The target is a DUF1488 domain-containing protein from Bradyrhizobium.

Target sequence: MPLRHDPSGEMTVVDLHSGILFAMFDGHKRVICKVDWDALIDRATVDGTDEMDIRATYNRHREAIQAIASQNYDAGQTRPIVTTYQLTPLP

Starting minibinder: SAELERSITMFELSVIFLAESLPIVMRINAALARELIAIAAQTERAEAAGDERALRRLLEEFLRKFEELRRQFDEYIRRERRRQ

Here is the predicted structure of the unmutated complex.
Amino acid sequence: MPLRHDPSGEMTVVDLHSGILFAMFDGHKRVICKVDWDALIDRATVDGTDEMDIRATYNRHREAIQAIASQNYDAGQTRPIVTTYQLTPLP
Amino acid sequence: SAELERSITMFELSVIFLAESLPIVMRINAALARELIAIAAQTERAEAAGDERALRRLLEEFLRKFEELRRQFDEYIRRERRRQ
């Protein structure tokens, strides 16, 4: 079942070492997701924006990140992780 | 309530952060990390027991202390990057 975004205000925890943790929902069930540090850095490089401001990069690409997390969940990941290869596929 | 649900969501995110970053957080502030682990265990027990008053109190205490650890963690990582 596809995940739904967190209607309660997009709660995140920023881990400057490993990426950004965020919540999505399968009905009423919380599903903890992460987008990797490398995914946000590489995306920011392509965007031409500050690589260290990973929260800003997350916010710019939130819909894509959450869509990929939902796809990974549907594919069987219990704690979906969005990788750089998924967020910034090769040209 | 919406407030309690947000606090539980933040709690769950924070516990995953602690678990994934445990070696680093223990290096930065082992005492605060151990305290947060202990409060997290109490929080989970309060939730399992259906003790909402204890749950709200423990969530508030946990999240306040977690933000302190996260601030120290961020500062540590930024300093480590400047050395490189």
């Amino acid at each position: 079942m596809p995940l739904r975004h967190d209607p309660s205000g997009e709660m995140t925890v920023v881990d400057l070492h490993s990426g950004i943790l965020f919540a999505m929902f399968d009905g009423h069930k919380r599903v903890i997701c992460k987008v990797d540090w490398d995914a946000l850095i590489d995306r920011a490089t392509v965007d031409g924006t500050d690589e260290m401001d990973i929260r800003a990069t997350y916010n710019r690409h939130r819909e894509a990140i959450q869509a990929i997390a939902s796809q990974n969940y549907d594919a069987g990941q219990t704690r979906p992780i969005v990788t750089t290869y998924q967020l910034t596929p090769l040209p | 309530s919406a407030e309690l649900e947000r606090s539980i969501t933040m709690f769950e995110l924070s516990v995953i952060f602690l678990a994934e970053s445990l070696p680093i957080v223990m290096r930065i502030n082992a005492a605060l990390a151990r305290e947060l682990i202990a409060i997290a265990a109490q929080t989970e027990r309060a939730e399992a027991a259906g003790d909402e008053r204890a749950l709200r109190r423990l969530l508030e205490e946990f999240l306040r202390k977690f933000e302190e650890l996260r601030r120290q963690f961020d500062e540590y990582i930024r300093r480590e990057r400047r050395r490189q």

Every structure and binding effect described here is predicted by computation rather than measured.

## Mutant 1: F73L

The predicted effect of F73L on binding is detrimental. On the binder's helix 3, F73 rests against target D15 and H17, while leucine holds no lasting contact. Binder D74 and R78 also lose target L16, so the ring may help seat this helix. The starting design remains the template, the best design so far, on which each substitution is made.

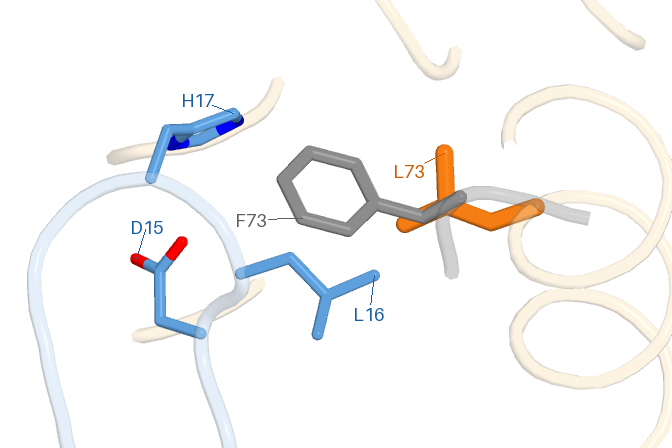
F73L near target D15, L16 and H17, with the old side chain in gray, the new one in orange and target residues in blue. Each close-up shows one of several predicted models, with close polar atoms joined by dashes; the text counts only contacts that most of the models share.

## Mutant 2: F73D

With F73D, the binder is predicted to underperform the template. Aspartate hydrogen-bonds to target H17 but puts a negative charge beside target D15. Repulsion and the missing ring probably outweigh the new bond.

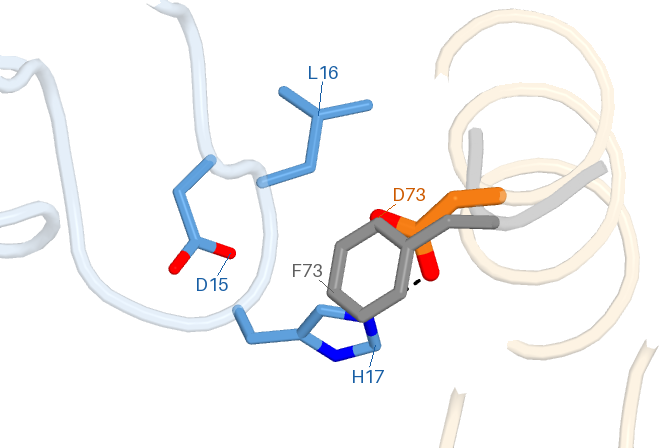
F73D beside target D15, L16 and H17.

## Mutant 3: T9W

Relative to the template, T9W is expected to bind far worse. On helix 1, T9 lies against target M11 and hydrogen-bonds to target R30. The mutant has no reliably modelled binding position, so its contacts can't be read, though tryptophan may simply be too bulky here.

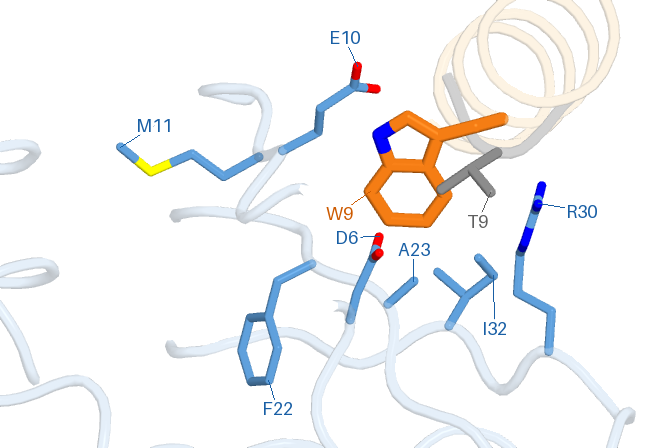
T9W among target residues including M11, F22 and R30.

## Mutant 4: E12R

Introduced into helix 1, E12R has essentially no effect on predicted binding. The salt bridge from E12 to target R30 disappears, and arginine only grazes target I32. Since even a charge reversal is tolerated, that bridge seems to contribute little. The template keeps E12.

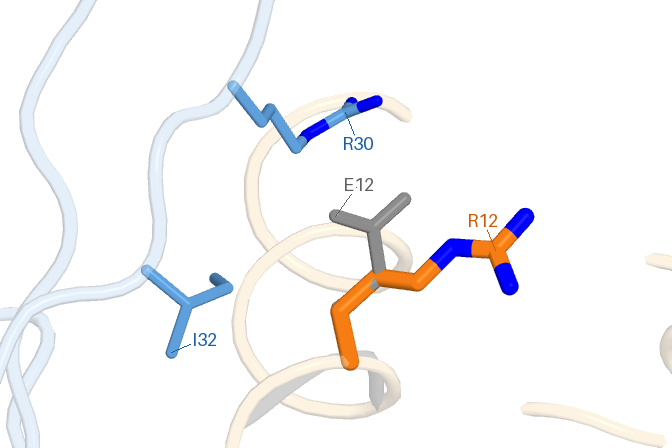
E12R with target R30 and I32.

## Mutant 5: E20T

The computed effect of E20T is neutral. On helix 1, E20 forms a salt bridge with target K34 but also sits near the negative charge of target D15. Threonine makes no persistent contact, so losing an attraction and a repulsion together may even out. E20 stays.

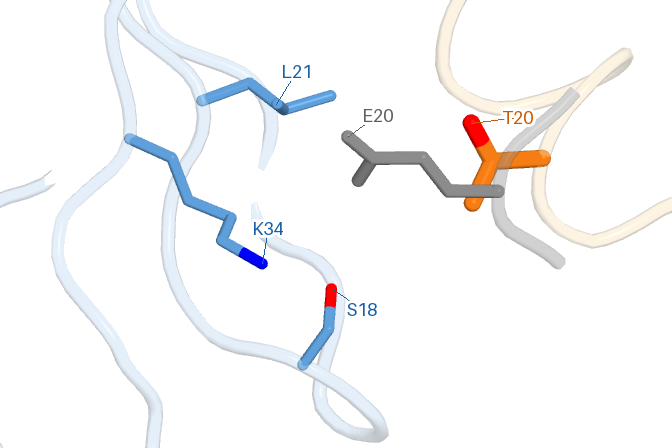
E20T near target S18, L21 and K34.

## Mutant 6: L13S

The L13S mutant falls far below the template in predicted binding. From helix 1, L13 nestles among target M11, T12, V13, L21, F22 and I32, a largely hydrophobic patch of strand and loop residues. With serine, no dependable complex emerges. A small polar side chain presumably can't replace that packing.

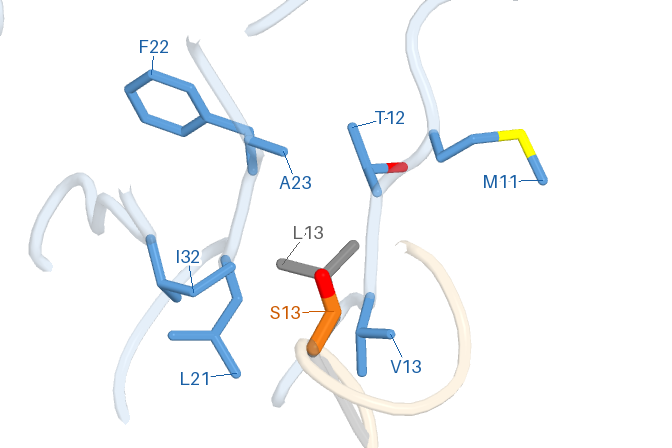
L13S overlaid on the template's pose, with target residues including M11, L21, F22 and I32.

## Mutant 7: R70K

Compared with the template, R70K is predicted to bind better. On helix 3, arginine only brushes target V13 and V14, whereas lysine lies against V14 and hydrogen-bonds to its backbone. The charge is unchanged, so the gain probably comes from how the slimmer side chain fits along this strand. R70K is carried forward into the template.

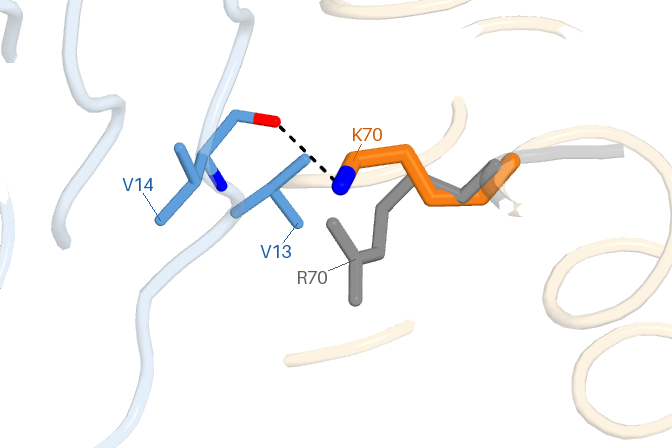
R70K beside target V13 and V14.

## Mutant 8: K70I

Placed in the new template, K70I impairs modelled binding. Isoleucine's side chain cannot donate lysine's hydrogen bond to the target V14 backbone, and it hardly reaches V13 or V14. Although both are valines, length and a polar tip appear more useful here than hydrophobicity.

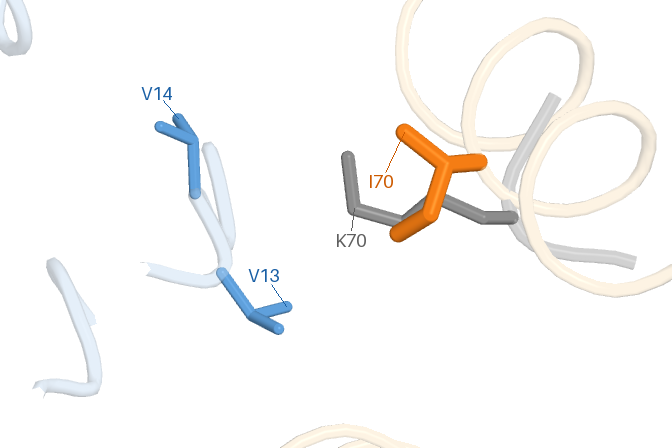
K70I beside target V13 and V14.

## Mutant 9: R78I

The effect of R78I on predicted binding is neutral. Both side chains lean on target L16 from helix 3, which suggests that this contact depends on nonpolar carbon more than on charge. The template retains R78.

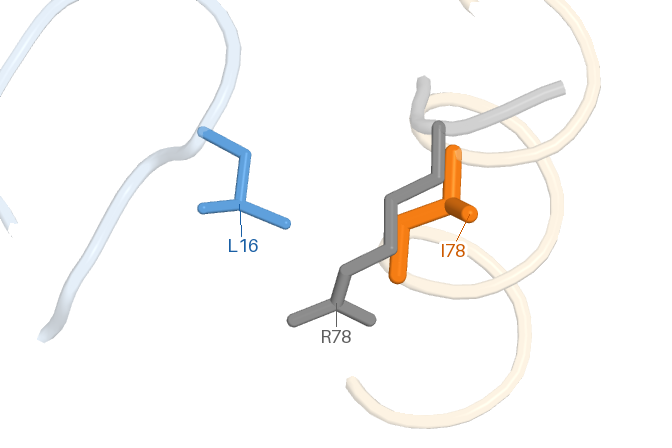
R78I next to target L16.

## Mutant 10: E5I

Carrying E5I, the binder is expected to underperform the template. Near the start of helix 1, E5 holds target R30 through a salt bridge and a backbone hydrogen bond. Isoleucine makes neither and only skims target S8 and R30, so the lost polar contacts are the likely cost.

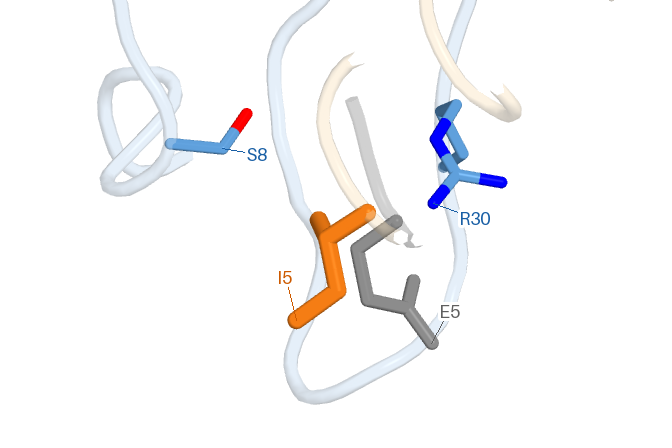
E5I with target S8 and R30.

## Mutant 11: L13F

Relative to the template, L13F is predicted to bind far worse. Phenylalanine reaches the same hydrophobic patch as leucine, plus target E10, but the binder shifts. Binder R6 loses target S8, and binder T9 and M10 both lose target M11. The rigid ring seems to fit only by displacing the neighboring part of helix 1.

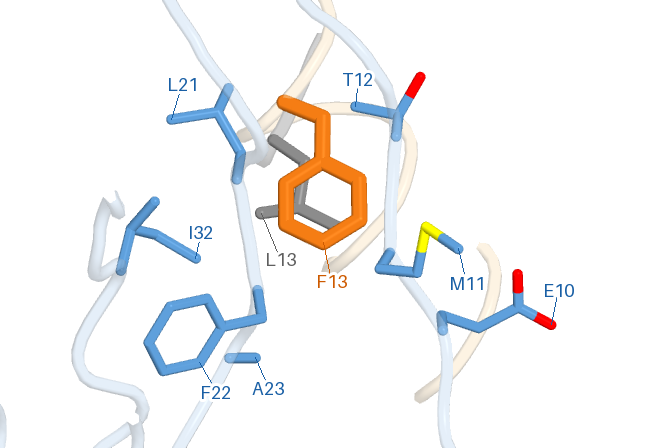
L13F among target residues including E10, M11, L21 and F22.

## Mutant 12: L13M

In this binder, L13M leaves computed binding about the same. Methionine covers leucine's partners, target M11, T12, L21, F22 and I32, and also touches V13. Being flexible, nonpolar and close to leucine in size, it can probably adapt where a ring cannot. L13 stays in the template.

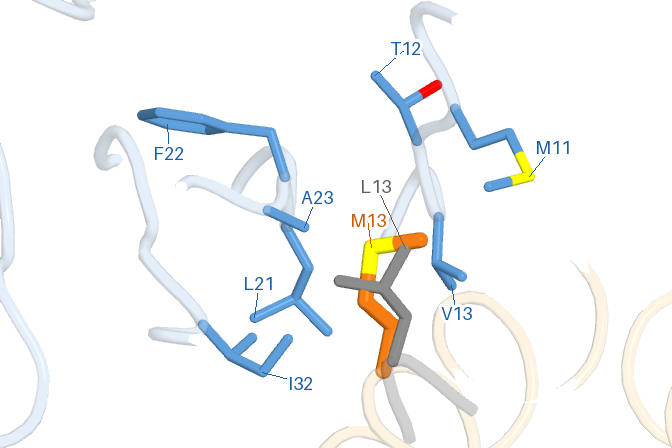
L13M among target residues including M11, V13, L21 and I32.

## Mutant 13: I8E

The modelled effect of I8E on binding is neutral. On helix 1, I8 rests against target R30, and glutamate replaces that packing with a salt bridge. Arginine offers both a carbon stem and a charged tip, and from here the two kinds of contact seem about equally useful. I8 is kept.

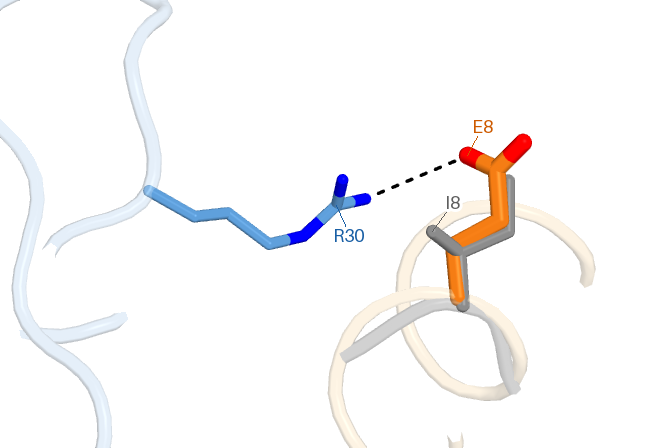
I8E next to target R30.

## Mutant 14: I16V

With I16V, the binder is predicted to outperform the template. On helix 1, I16 contacts target L21, I32 and R79. Valine, one carbon smaller, keeps the two hydrophobic partners and drops R79. It may fit more comfortably, but the contacts don't explain the gain, as some helix 3 packing is lost too. I16V joins R70K in the template.

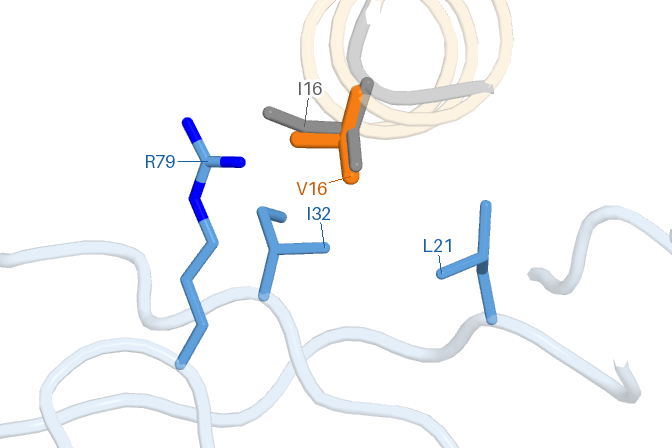
I16V with target L21, I32 and R79.

## Mutant 15: D74S

Against the updated template, D74S is expected to bind worse. On helix 3, D74 sits against target L16, which serine scarcely reaches. Binder K70 also loses its hydrogen bond to the target V14 backbone, so the aspartate may help position that lysine from one turn away.

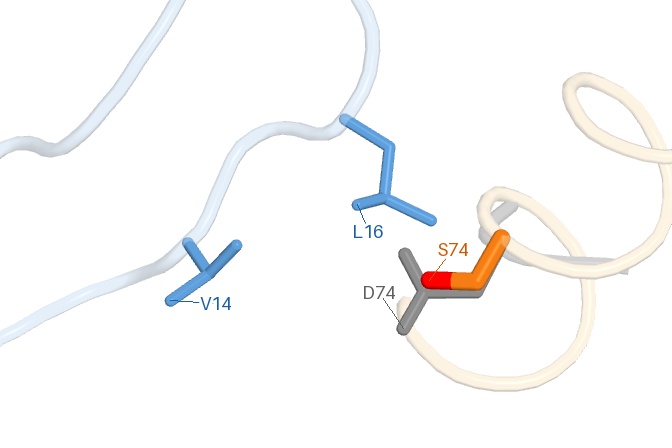
D74S near target V14 and L16.

## Mutant 16: T9D

Introducing T9D severely impairs predicted binding. Threonine's hydrogen bond to target R30 becomes a salt bridge, but the new charge lies close to target D6. Binder E5 loses its backbone hydrogen bond to R30, binder L13 loses target M11, and several helix 1 residues pick up target V14. Repulsion from D6 may be unsettling the helix by more than a salt bridge can repay.

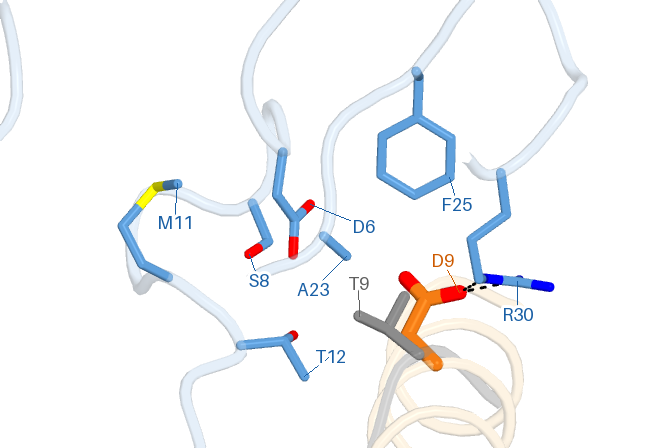
T9D among target residues including D6, M11 and R30.

## Mutant 17: E12F

The predicted effect of E12F is neutral. Phenylalanine gives up the salt bridge to target R30 but still lies against that residue and adds target I32. As with E12R, the acid looks dispensable, though the template keeps it.

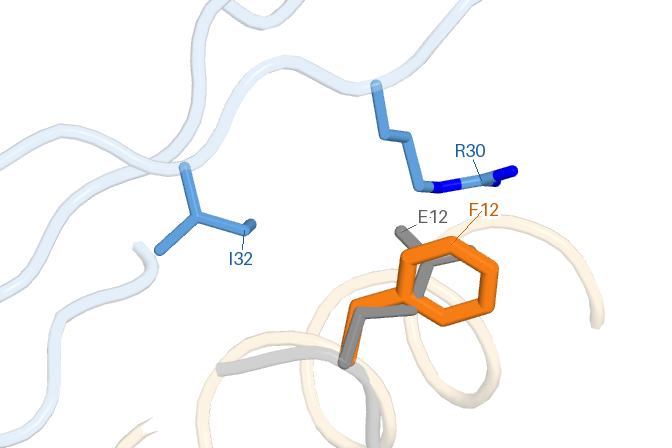
E12F with target R30 and I32.

## Mutant 18: L13Q

The L13Q mutant trails the template by a wide margin in computed binding. Leucine fills the patch around target L21, F22 and I32, while the glutamine version can't be placed on the target with any certainty. Glutamine is roughly the size of the tolerated methionine, which points to polarity as the problem.

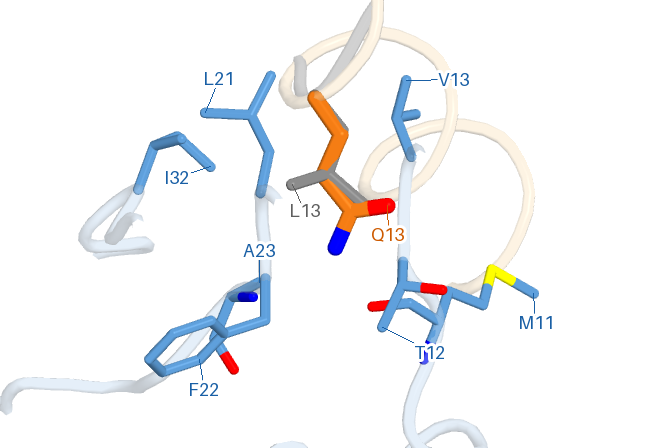
L13Q overlaid on the template's pose, with target residues including M11, L21, F22 and I32.

## Mutant 19: E5D

Relative to the template, E5D is predicted to bind about the same. Aspartate preserves both the salt bridge and the backbone hydrogen bond to target R30. Taken with E5I, this suggests that charge matters more than length here. The template is unchanged.

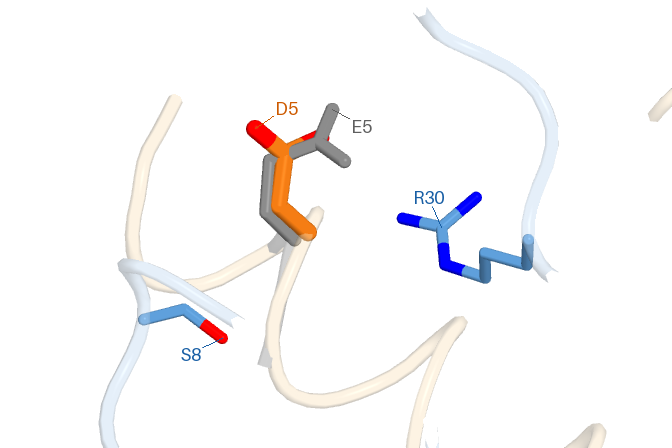
E5D with target S8 and R30.

## The resulting design and the target's preferences

The best design overall carries I16V and R70K. It is predicted to bind far better than the start, and its interface is modelled with confidence.

Final sequence: SAELERSITMFELSVVFLAESLPIVMRINAALARELIAIAAQTERAEAAGDERALRRLLEEFLRKFEELKRQFDEYIRRERRRQ

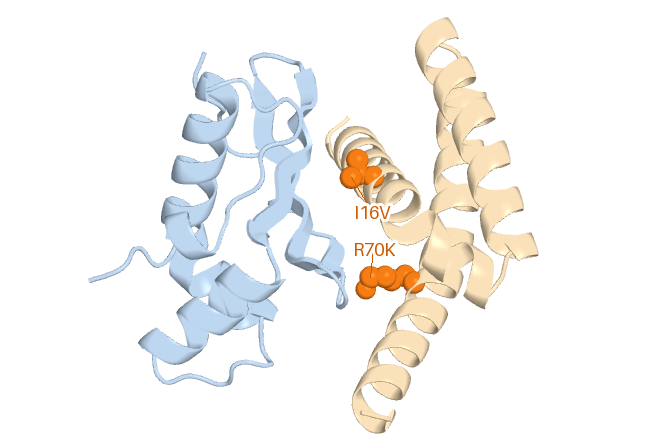
The whole final complex, with the target in pale blue, the binder in pale orange and the I16V and R70K side chains as orange spheres.

On binder helix 1, the predictions favor a medium-sized, nonaromatic hydrophobic residue at position 13, either leucine or methionine, for the patch around target L21, F22 and I32. Beside it, they prefer valine to isoleucine at 16. Target R30 is best served by threonine at 9 and either acid at 5.

On helix 3, they favor lysine at 70 for the target V14 backbone, phenylalanine at 73 against target D15, and aspartate at 74 beside target L16. Binder positions 8, 12, 20 and 78 tolerate the substitutions tried. Other contacts, such as those of binder F17, S21 and R81, are untested.

The predictions argue most strongly against polar or aromatic residues at binder position 13 and against great bulk or negative charge at 9. They also disfavor isoleucine at 5 or 70, leucine or aspartate at 73, and serine at 74. An added acid near target D6 or D15 is expected to weaken binding even when it brings a new polar contact.